Interviewer: The target is a thioesterase domain-containing protein from Asticcacaulis, possibly a single domain of it.

Target sequence: MNNRFDGTTFVTTLKVRDSECDAQGVVNNANYLVYMEYARHEFMEAQGVTFADLVRDQVFLMVSHMEIDFVNSLSGGQVFDVESTVSRKGAKAIFAQRIVRVSDKAVCIRAQVEVISKINGKLTRGEFFDRFMPK

Starting minibinder sequence: EEEEDEDDEELEEEPPRYFAQQMKIYMRLIERAEKQGDDERLEFLARMFATQLAQYLGMSPEEAKEEVEDAVRALRGQ

The predicted pose of the binder on its target:
């Protein structure tokens, strides 16, 4: 697993598997959602927040909205980076994510992912997310 | 570009719309990985799906893992 973080942009590098492609040889669009979700989990773990911590503390993080532009396709065997940055918008965390093909630096996906938190069953004002904000 | 947008009519009021869509997506992707014999991808998808279940339904990690393993076994029994 290849992760790197420069303090602002977190990058997870993945490789397309043939099984992730449709009959045309390109990544099925649903897989892009999985890649981006994985990168968000990797980001949080790199910040010291494990899944076990979330469960122990009764913190539940849920995507409330997502906007996706499908710009270029990925094909089997291609290596790509999922770039993630995080900001706040009211009670939400906004993950701005891109998927970039490593070979030519082409942007394949641009996305905005809005995440809310519930703690002990109640929606919060997003204080949990302050721990992820750039300094 | 909106191939990923699903019809809202499939979503239930109590689970978030995103979660209901994600359940369908993970089950379809797992079924494809199983059919294609890609065990590494199947294992990856199972872990991701278990995380989704735990976060949206409040399951323990162990319970979520068991639920996904049961769902995978059900697919193989078909």
């Amino acid at each position: 697993m290849n992760n790197r973080f420069d303090g602002t942009t977190f990058v997870t590098t993945l490789k397309v598997r043939d099984s992730e492609c449709d009959a045309q040889g390109v990544v099925n669009n649903a897989n892009y959602l999985v890649y981006m979700e994985y990168a968000r989990h990797e980001f949080m773990e790199a910040q010291g927040v494990t899944f076990a911590d979330l469960v122990r503390d009764q913190v539940f993080l849920m995507v409330s909205h997502m906007e996706i532009d499908f710009v270029n396709s990925l094909s089997g065997g291609q290596v790509f980076d999922v770039e993630s940055t995080v900001s706040r918008k009211g009670a939400k965390a906004i993950f701005a994510q891109r998927i970039v093909r490593v070979s030519d630096k082409a942007v394949c996906i641009r996305a905005q992912v809005e995440v809310i938190s519930k703690i002990n069953g109640k929606l919060t004002r997003g204080e949990f997310f302050d721990r992820f904000m750039p300094k | 570009e909106e191939e990923e947008d699903e019809d809202d009519e499939e979503l239930e009021e109590e689970p978030p719309r995103y979660f209901a869509q994600q359940m369908k997506i993970y089950m379809r992707l797992i079924e494809r990985a199983e059919k294609q014999g890609d065990d590494e991808r199947l294992e990856f998808l199972a872990r991701m799906f278990a995380t989704q279940l735990a976060q949206y339904l409040g399951m323990s990690p162990e319970e979520a893992k068991e639920e996904v393993e049961d769902a995978v076994r059900a697919l193989r029994g078909q």

All structures and outcomes here are computed, not measured.

The first mutant is E1S+Q55M. Binder Glu1 has no lasting contact, while Gln55 rests on target Phe51 and hydrogen-bonds to the Leu61 backbone. What happens?

Designer: It ranks lower than the parent, meaning the best design so far. Its position on the target is uncertain, so its contacts are unknown. Methionine cannot make that hydrogen bond, which may matter in this parent.

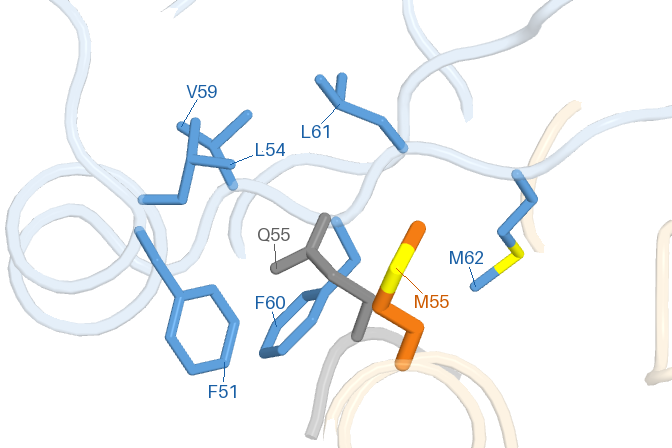
Q55M overlaid on the parent's pose near target Phe51 and Leu61, with the old side chain gray, the new one orange and target residues blue. The close-ups each come from a single predicted structure, whose polar contacts are dashed; the discussion ignores those that don't recur across predictions.

Interviewer: What about F44L+A54G? Binder Phe44 lies against target Val34 and Tyr38, and Ala54 against Phe51.

Designer: Predicted binding is greatly reduced, and no reliable placement emerges. Both substitutions remove hydrophobic surface, and glycine tends to loosen helices, so either could be responsible.

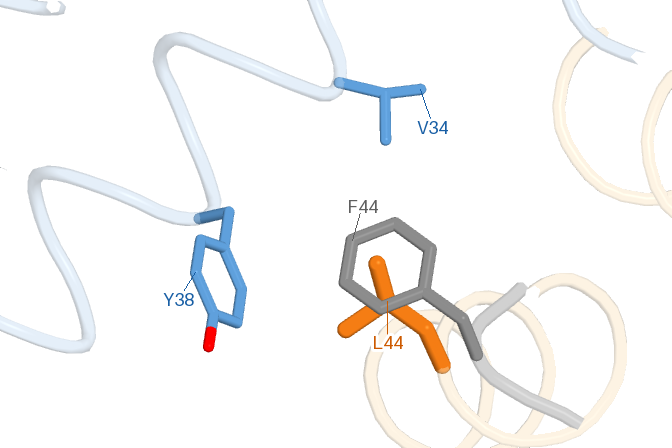
F44L beside target Val34 and Tyr38.

Interviewer: In L29A+D38H+R41K, binder Leu29 starts against target Asn31. Asp38 forms a salt bridge with Arg17 and a hydrogen bond with Ser19. Arg41 touches Arg17, pairs with Glu20 and hydrogen-bonds to Asn31.

Designer: This mutant ranks far lower, with no trustworthy pose. Histidine gives up the negative charge, and lysine offers fewer hydrogen-bond donors than arginine. The polar network probably suffers, though the smaller Ala29 could also contribute.

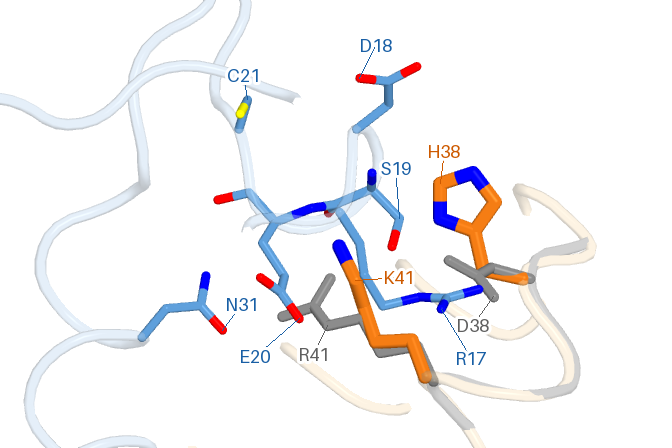
R41K and D38H overlaid on the parent's pose near target Arg17, Ser19, Glu20 and Asn31.

Interviewer: How does E4Q+Y18M fare? Binder Glu4 has no regular partner, and Tyr18 leans on target Val63.

Designer: It is expected to be a weaker binder, and its docking is uncertain. I suspect the broad ring covers that strand better than a flexible methionine, but the two substitutions cannot be separated.

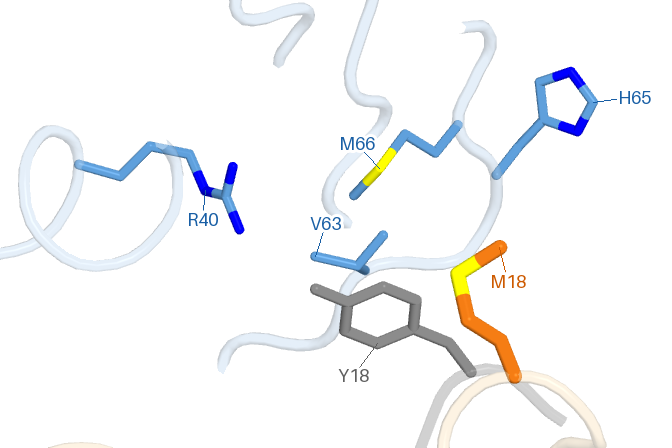
Y18M near target Val63, His65 and Met66.

Interviewer: E4D+D38E keeps both charges. It changes the binder's free Glu4, and Asp38, the partner of target Arg17 and Ser19.

Designer: By the score it is far inferior, and the complex cannot be modelled with confidence. Glutamate is one carbon longer, which may prevent its carboxylate from meeting both partners at once.

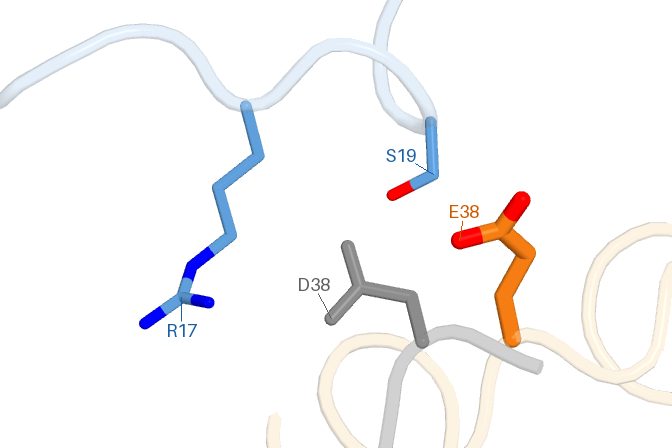
D38E beside target Arg17 and Ser19.

Interviewer: Take L29H+M48I+Q52Y. Binder Leu29 touches target Asn31, Met48 spans Glu37, Tyr38 and His41, and Gln52 hydrogen-bonds to Glu37.

Designer: The combination is predicted to weaken binding and gives no dependable pose. Isoleucine has less reach than methionine, and the two new rings may fit poorly along this target helix. No single cause stands out.

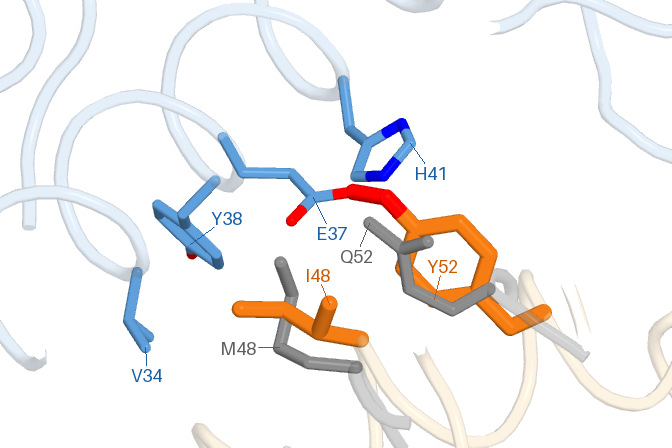
M48I and Q52Y near target Glu37, Tyr38 and His41.

Interviewer: And A54V+P61V? Binder Ala54 touches target Phe51, and Pro61, in the third helix, meets Phe51 and Val55.

Designer: Predicted binding is greatly improved, and this becomes the parent. Binder Val54 sits against target Phe51, Val61 retains only the Val55 contact, and Gln55 now also reaches target Phe60. The valines plausibly fit this hydrophobic patch more snugly, although their separate shares are unknown.

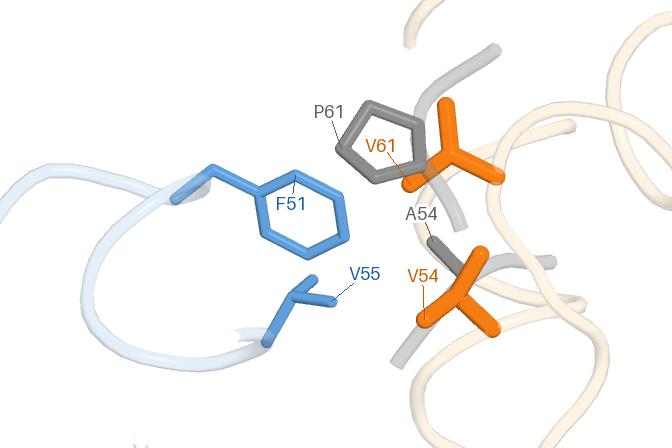
A54V and P61V beside target Phe51 and Val55.

Interviewer: What does F44A+L45V do? Binder Phe44 covers target Val34 and Tyr38, and Leu45 also meets Val34.

Designer: It ranks far below the parent, without a credible placement. Shortening both side chains likely leaves a gap over Val34. Both mutants that shrink Phe44 do badly, suggesting a need for bulk, though each carries another substitution.

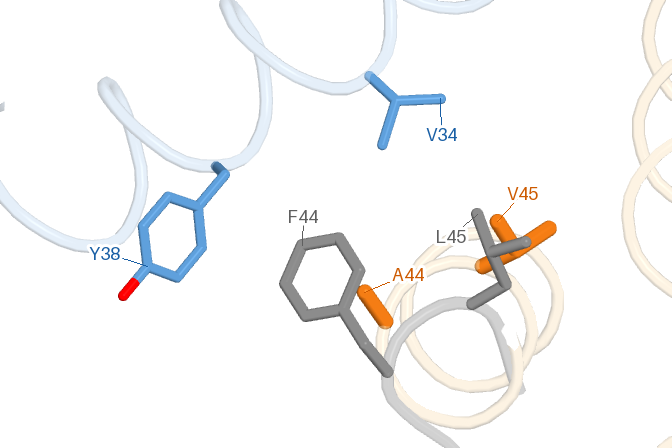
F44A and L45V overlaid on the parent's pose near target Val34 and Tyr38.

Interviewer: Consider E12V+D38E. Binder Glu12 only grazes target Lys118 and Leu123, and Asp38 still holds Arg17 and Ser19.

Designer: A much weaker binder is expected, and the pose is again unresolved. D38E has now accompanied two large drops with different companions, which points toward aspartate's length mattering. Removing an acid near Lys118 could add to the loss.

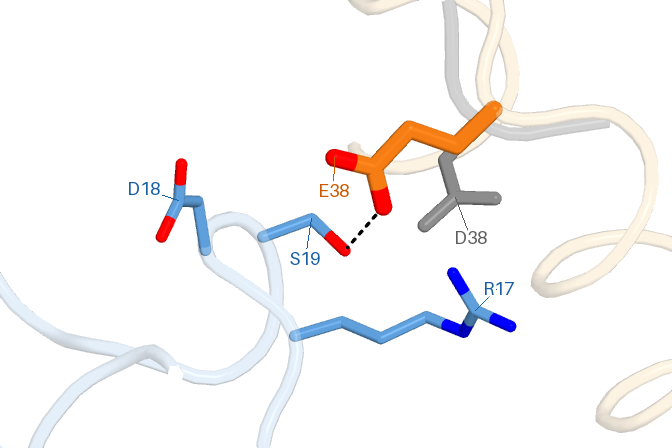
D38E near target Arg17, Asp18 and Ser19.

Interviewer: Next is Q22L+R32M+T51I. Binder Gln22 brushes target Leu33 and Glu37, Arg32 hydrogen-bonds to the Cys21 backbone, and Thr51 touches Phe51.

Designer: It is superior by the score, so all three are carried forward. Leu22 has no persistent contact, Met32 just skims target Ser19, Cys21 and Asn28, and Ile51 stays against Phe51. Binder Met48 loses target His41. Isoleucine may suit the aromatic ring better than polar threonine, but the contacts alone do not explain the gain.

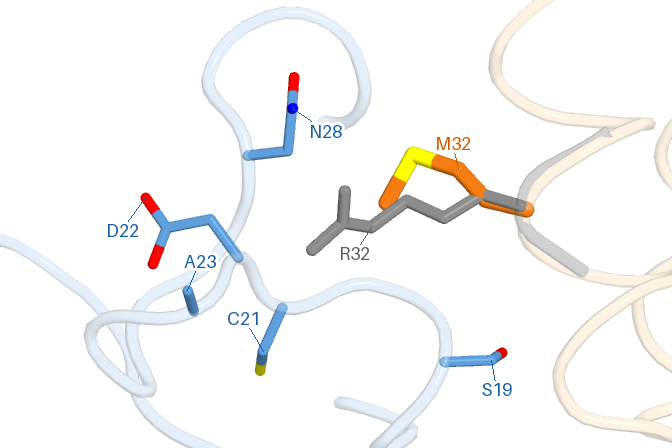
R32M near target Ser19, Cys21 and Asn28.

Interviewer: What about E1S+Y56N? Binder Glu1 is unengaged, while Tyr56 rests on target Met62 and hydrogen-bonds to the Val63 backbone.

Designer: Predicted binding is essentially unchanged, and the parent stays. Ser1 lightly touches target Asn28. Asn56 keeps the Met62 contact without the hydrogen bond, so that bond appears dispensable.

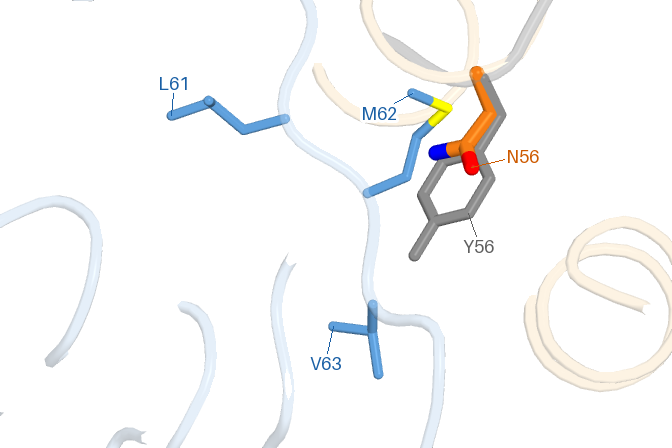
Y56N beside target Leu61, Met62 and Val63.

Interviewer: In Y18V+L29S, binder Tyr18 starts on target Val63, and Leu29 on Ala30 and Asn31. How does it compare?

Designer: It ranks lower. Val18 still touches Val63, while Ser29 hydrogen-bonds to Asn31 but leaves Ala30. Binder Pro16 gains target Met62, Val63 and Ser64, and Leu45 loses Val34. The binder may be shifting around the smaller side chains, with the new contacts failing to repay the lost hydrophobic cover.

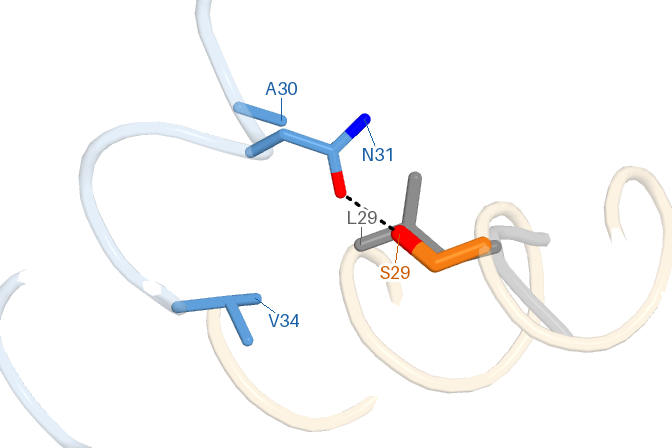
L29S near target Ala30, Asn31 and Val34.

Interviewer: And E14K+Y56N? Binder Glu14 has no stable partner, and Tyr56 has its contacts with target Met62 and Val63.

Designer: The mutant ranks about level with the parent, which is retained. Lys14 finds no partner either, and Asn56 again touches only Met62. This supports the view that position 56 can do without its ring.

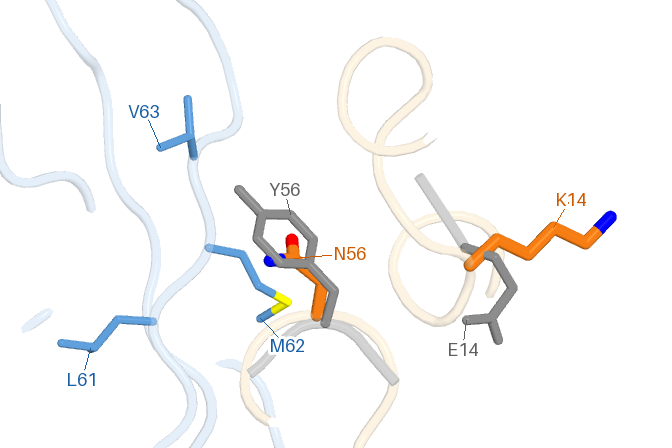
Y56N and E14K, with target Leu61, Met62 and Val63.

Interviewer: E2S+P15A changes two residues in the binder's first helix, neither in sustained contact with the target.

Designer: The pair is predicted to strengthen binding, giving a new parent. Ser2 stays free, but Ala15 meets target Met62. Binder Asp8 also gains target Leu123, Leu11 gains Lys92, and Glu14 gains Ser64. Proline lacks the backbone NH used in helical hydrogen bonding, so replacing it may let the helix settle against the target's strands. A contribution from E2S remains possible.

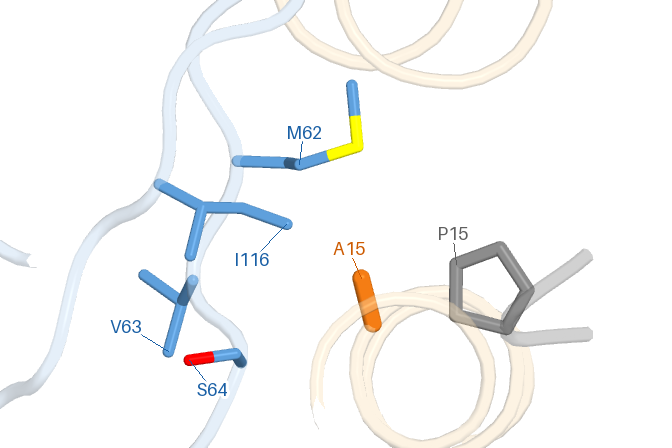
P15A near target Met62, Val63, Ser64 and Ile116.

Interviewer: How about M23S+Q55M? Binder Met23 is off the interface. Gln55 touches target Phe51 and Phe60, and its hydrogen bond now goes to the Val59 backbone.

Designer: Predicted binding hardly moves, so neither is kept. Ser23 remains unengaged, and Met55 nestles among target Phe51, Leu54, Phe60 and Leu61. Binder Met32 firms up against target Asn28, and Val61 reaches Phe51. Hydrophobic contact may offset the lost hydrogen bond here. Since E1S+Q55M ranks lower on the starting design, methionine's effect may depend on its surroundings.

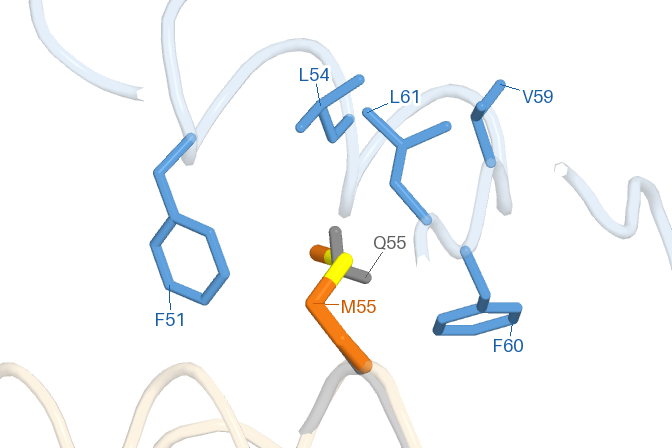
Q55M among target Phe51, Leu54, Phe60 and Leu61.

Interviewer: Take Q36Y+R41Y. Binder Gln36 touches target Ser19, and Arg41 has its Arg17 contact, Glu20 salt bridge and Asn31 hydrogen bond.

Designer: Predicted binding is reduced. Tyr36 lies against target Asp18 and Ser19. Tyr41 still touches Arg17 and Glu20 and hydrogen-bonds to Asn31, but cannot form the salt bridge. That missing charge pair is the likeliest cost.

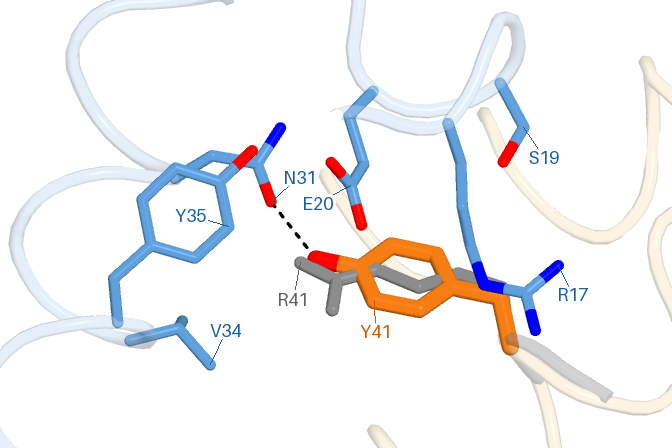
R41Y near target Arg17, Glu20 and Asn31.

Interviewer: And L11F+R41I? Binder Leu11 sits against target Lys92, Ile116 and Leu123, while Arg41 links Arg17, Glu20 and Asn31.

Designer: This one is far inferior by the score. Phe11 loses Leu123, and Ile41 keeps only Arg17. Binder Asp38 loses its salt bridge to target Arg17 and Glu40 no longer rests against that residue, although Ile51 gains target His41. Arg41 probably helps organize the whole polar cluster, but L11F may share the blame.

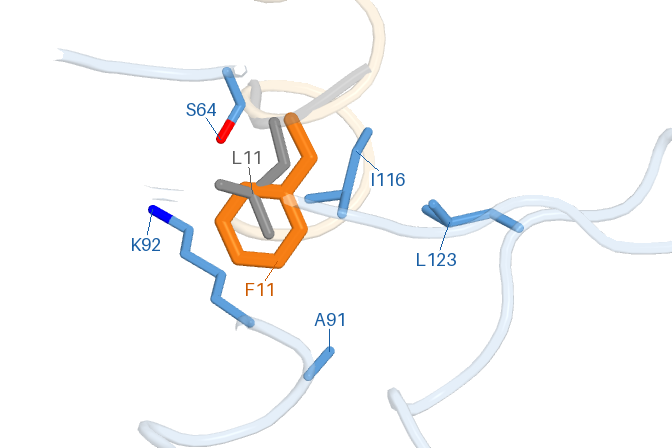
L11F near target Lys92, Ile116 and Leu123.

Interviewer: Which design is best overall?

Designer: The parent carrying A54V+P61V, Q22L+R32M+T51I and E2S+P15A. It ranks far higher than the start, and its interface is predicted with confidence.

Final sequence: ESEEDEDDEELEEEAPRYFAQLMKIYMRLIEMAEKQGDDERLEFLARMFAIQLVQYLGMSVEEAKEEVEDAVRALRGQ

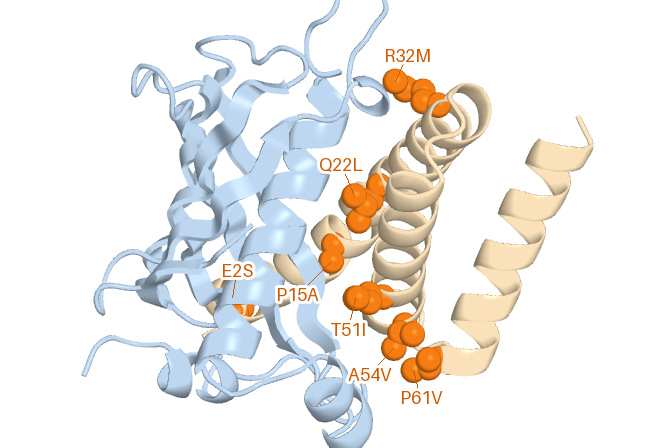
The final complex, with the target pale blue, the binder pale orange and side chains that differ from the start as orange spheres.

Interviewer: What does this target want from a binder?

Designer: The predictions favor a precise polar cluster alongside well-filled hydrophobic patches. Binder Asp38 and Glu40 pair with target Arg17, with Asp38 also bonding to Ser19, while Arg41 engages Glu20 and Asn31.

Along the target's central helix, they favor large nonpolar side chains at binder positions 29, 44, 45 and 48, covering target Ala30, Val34 and Tyr38, with binder Gln52 hydrogen-bonding to Glu37. Around target Phe51 and Val55, they favor branched hydrophobic residues: binder Ile51, Val54 and Val61.

By the target's strands, they favor alanine over proline at binder position 15, Tyr18 against target Val63 and Met66, and Leu11 against Lys92, Ile116 and Leu123. In the final model, binder Asp8 and Glu12 add salt bridges to target Arg125 and Lys118. Binder position 56 tolerates asparagine, and position 55 accepts methionine in the final design.

Because the substitutions come in groups, each preference is an inference. The predictions argue against shrinking binder Phe44, Leu29 or Tyr18, and against replacing Asp38 or Arg41, even with a residue of the same charge.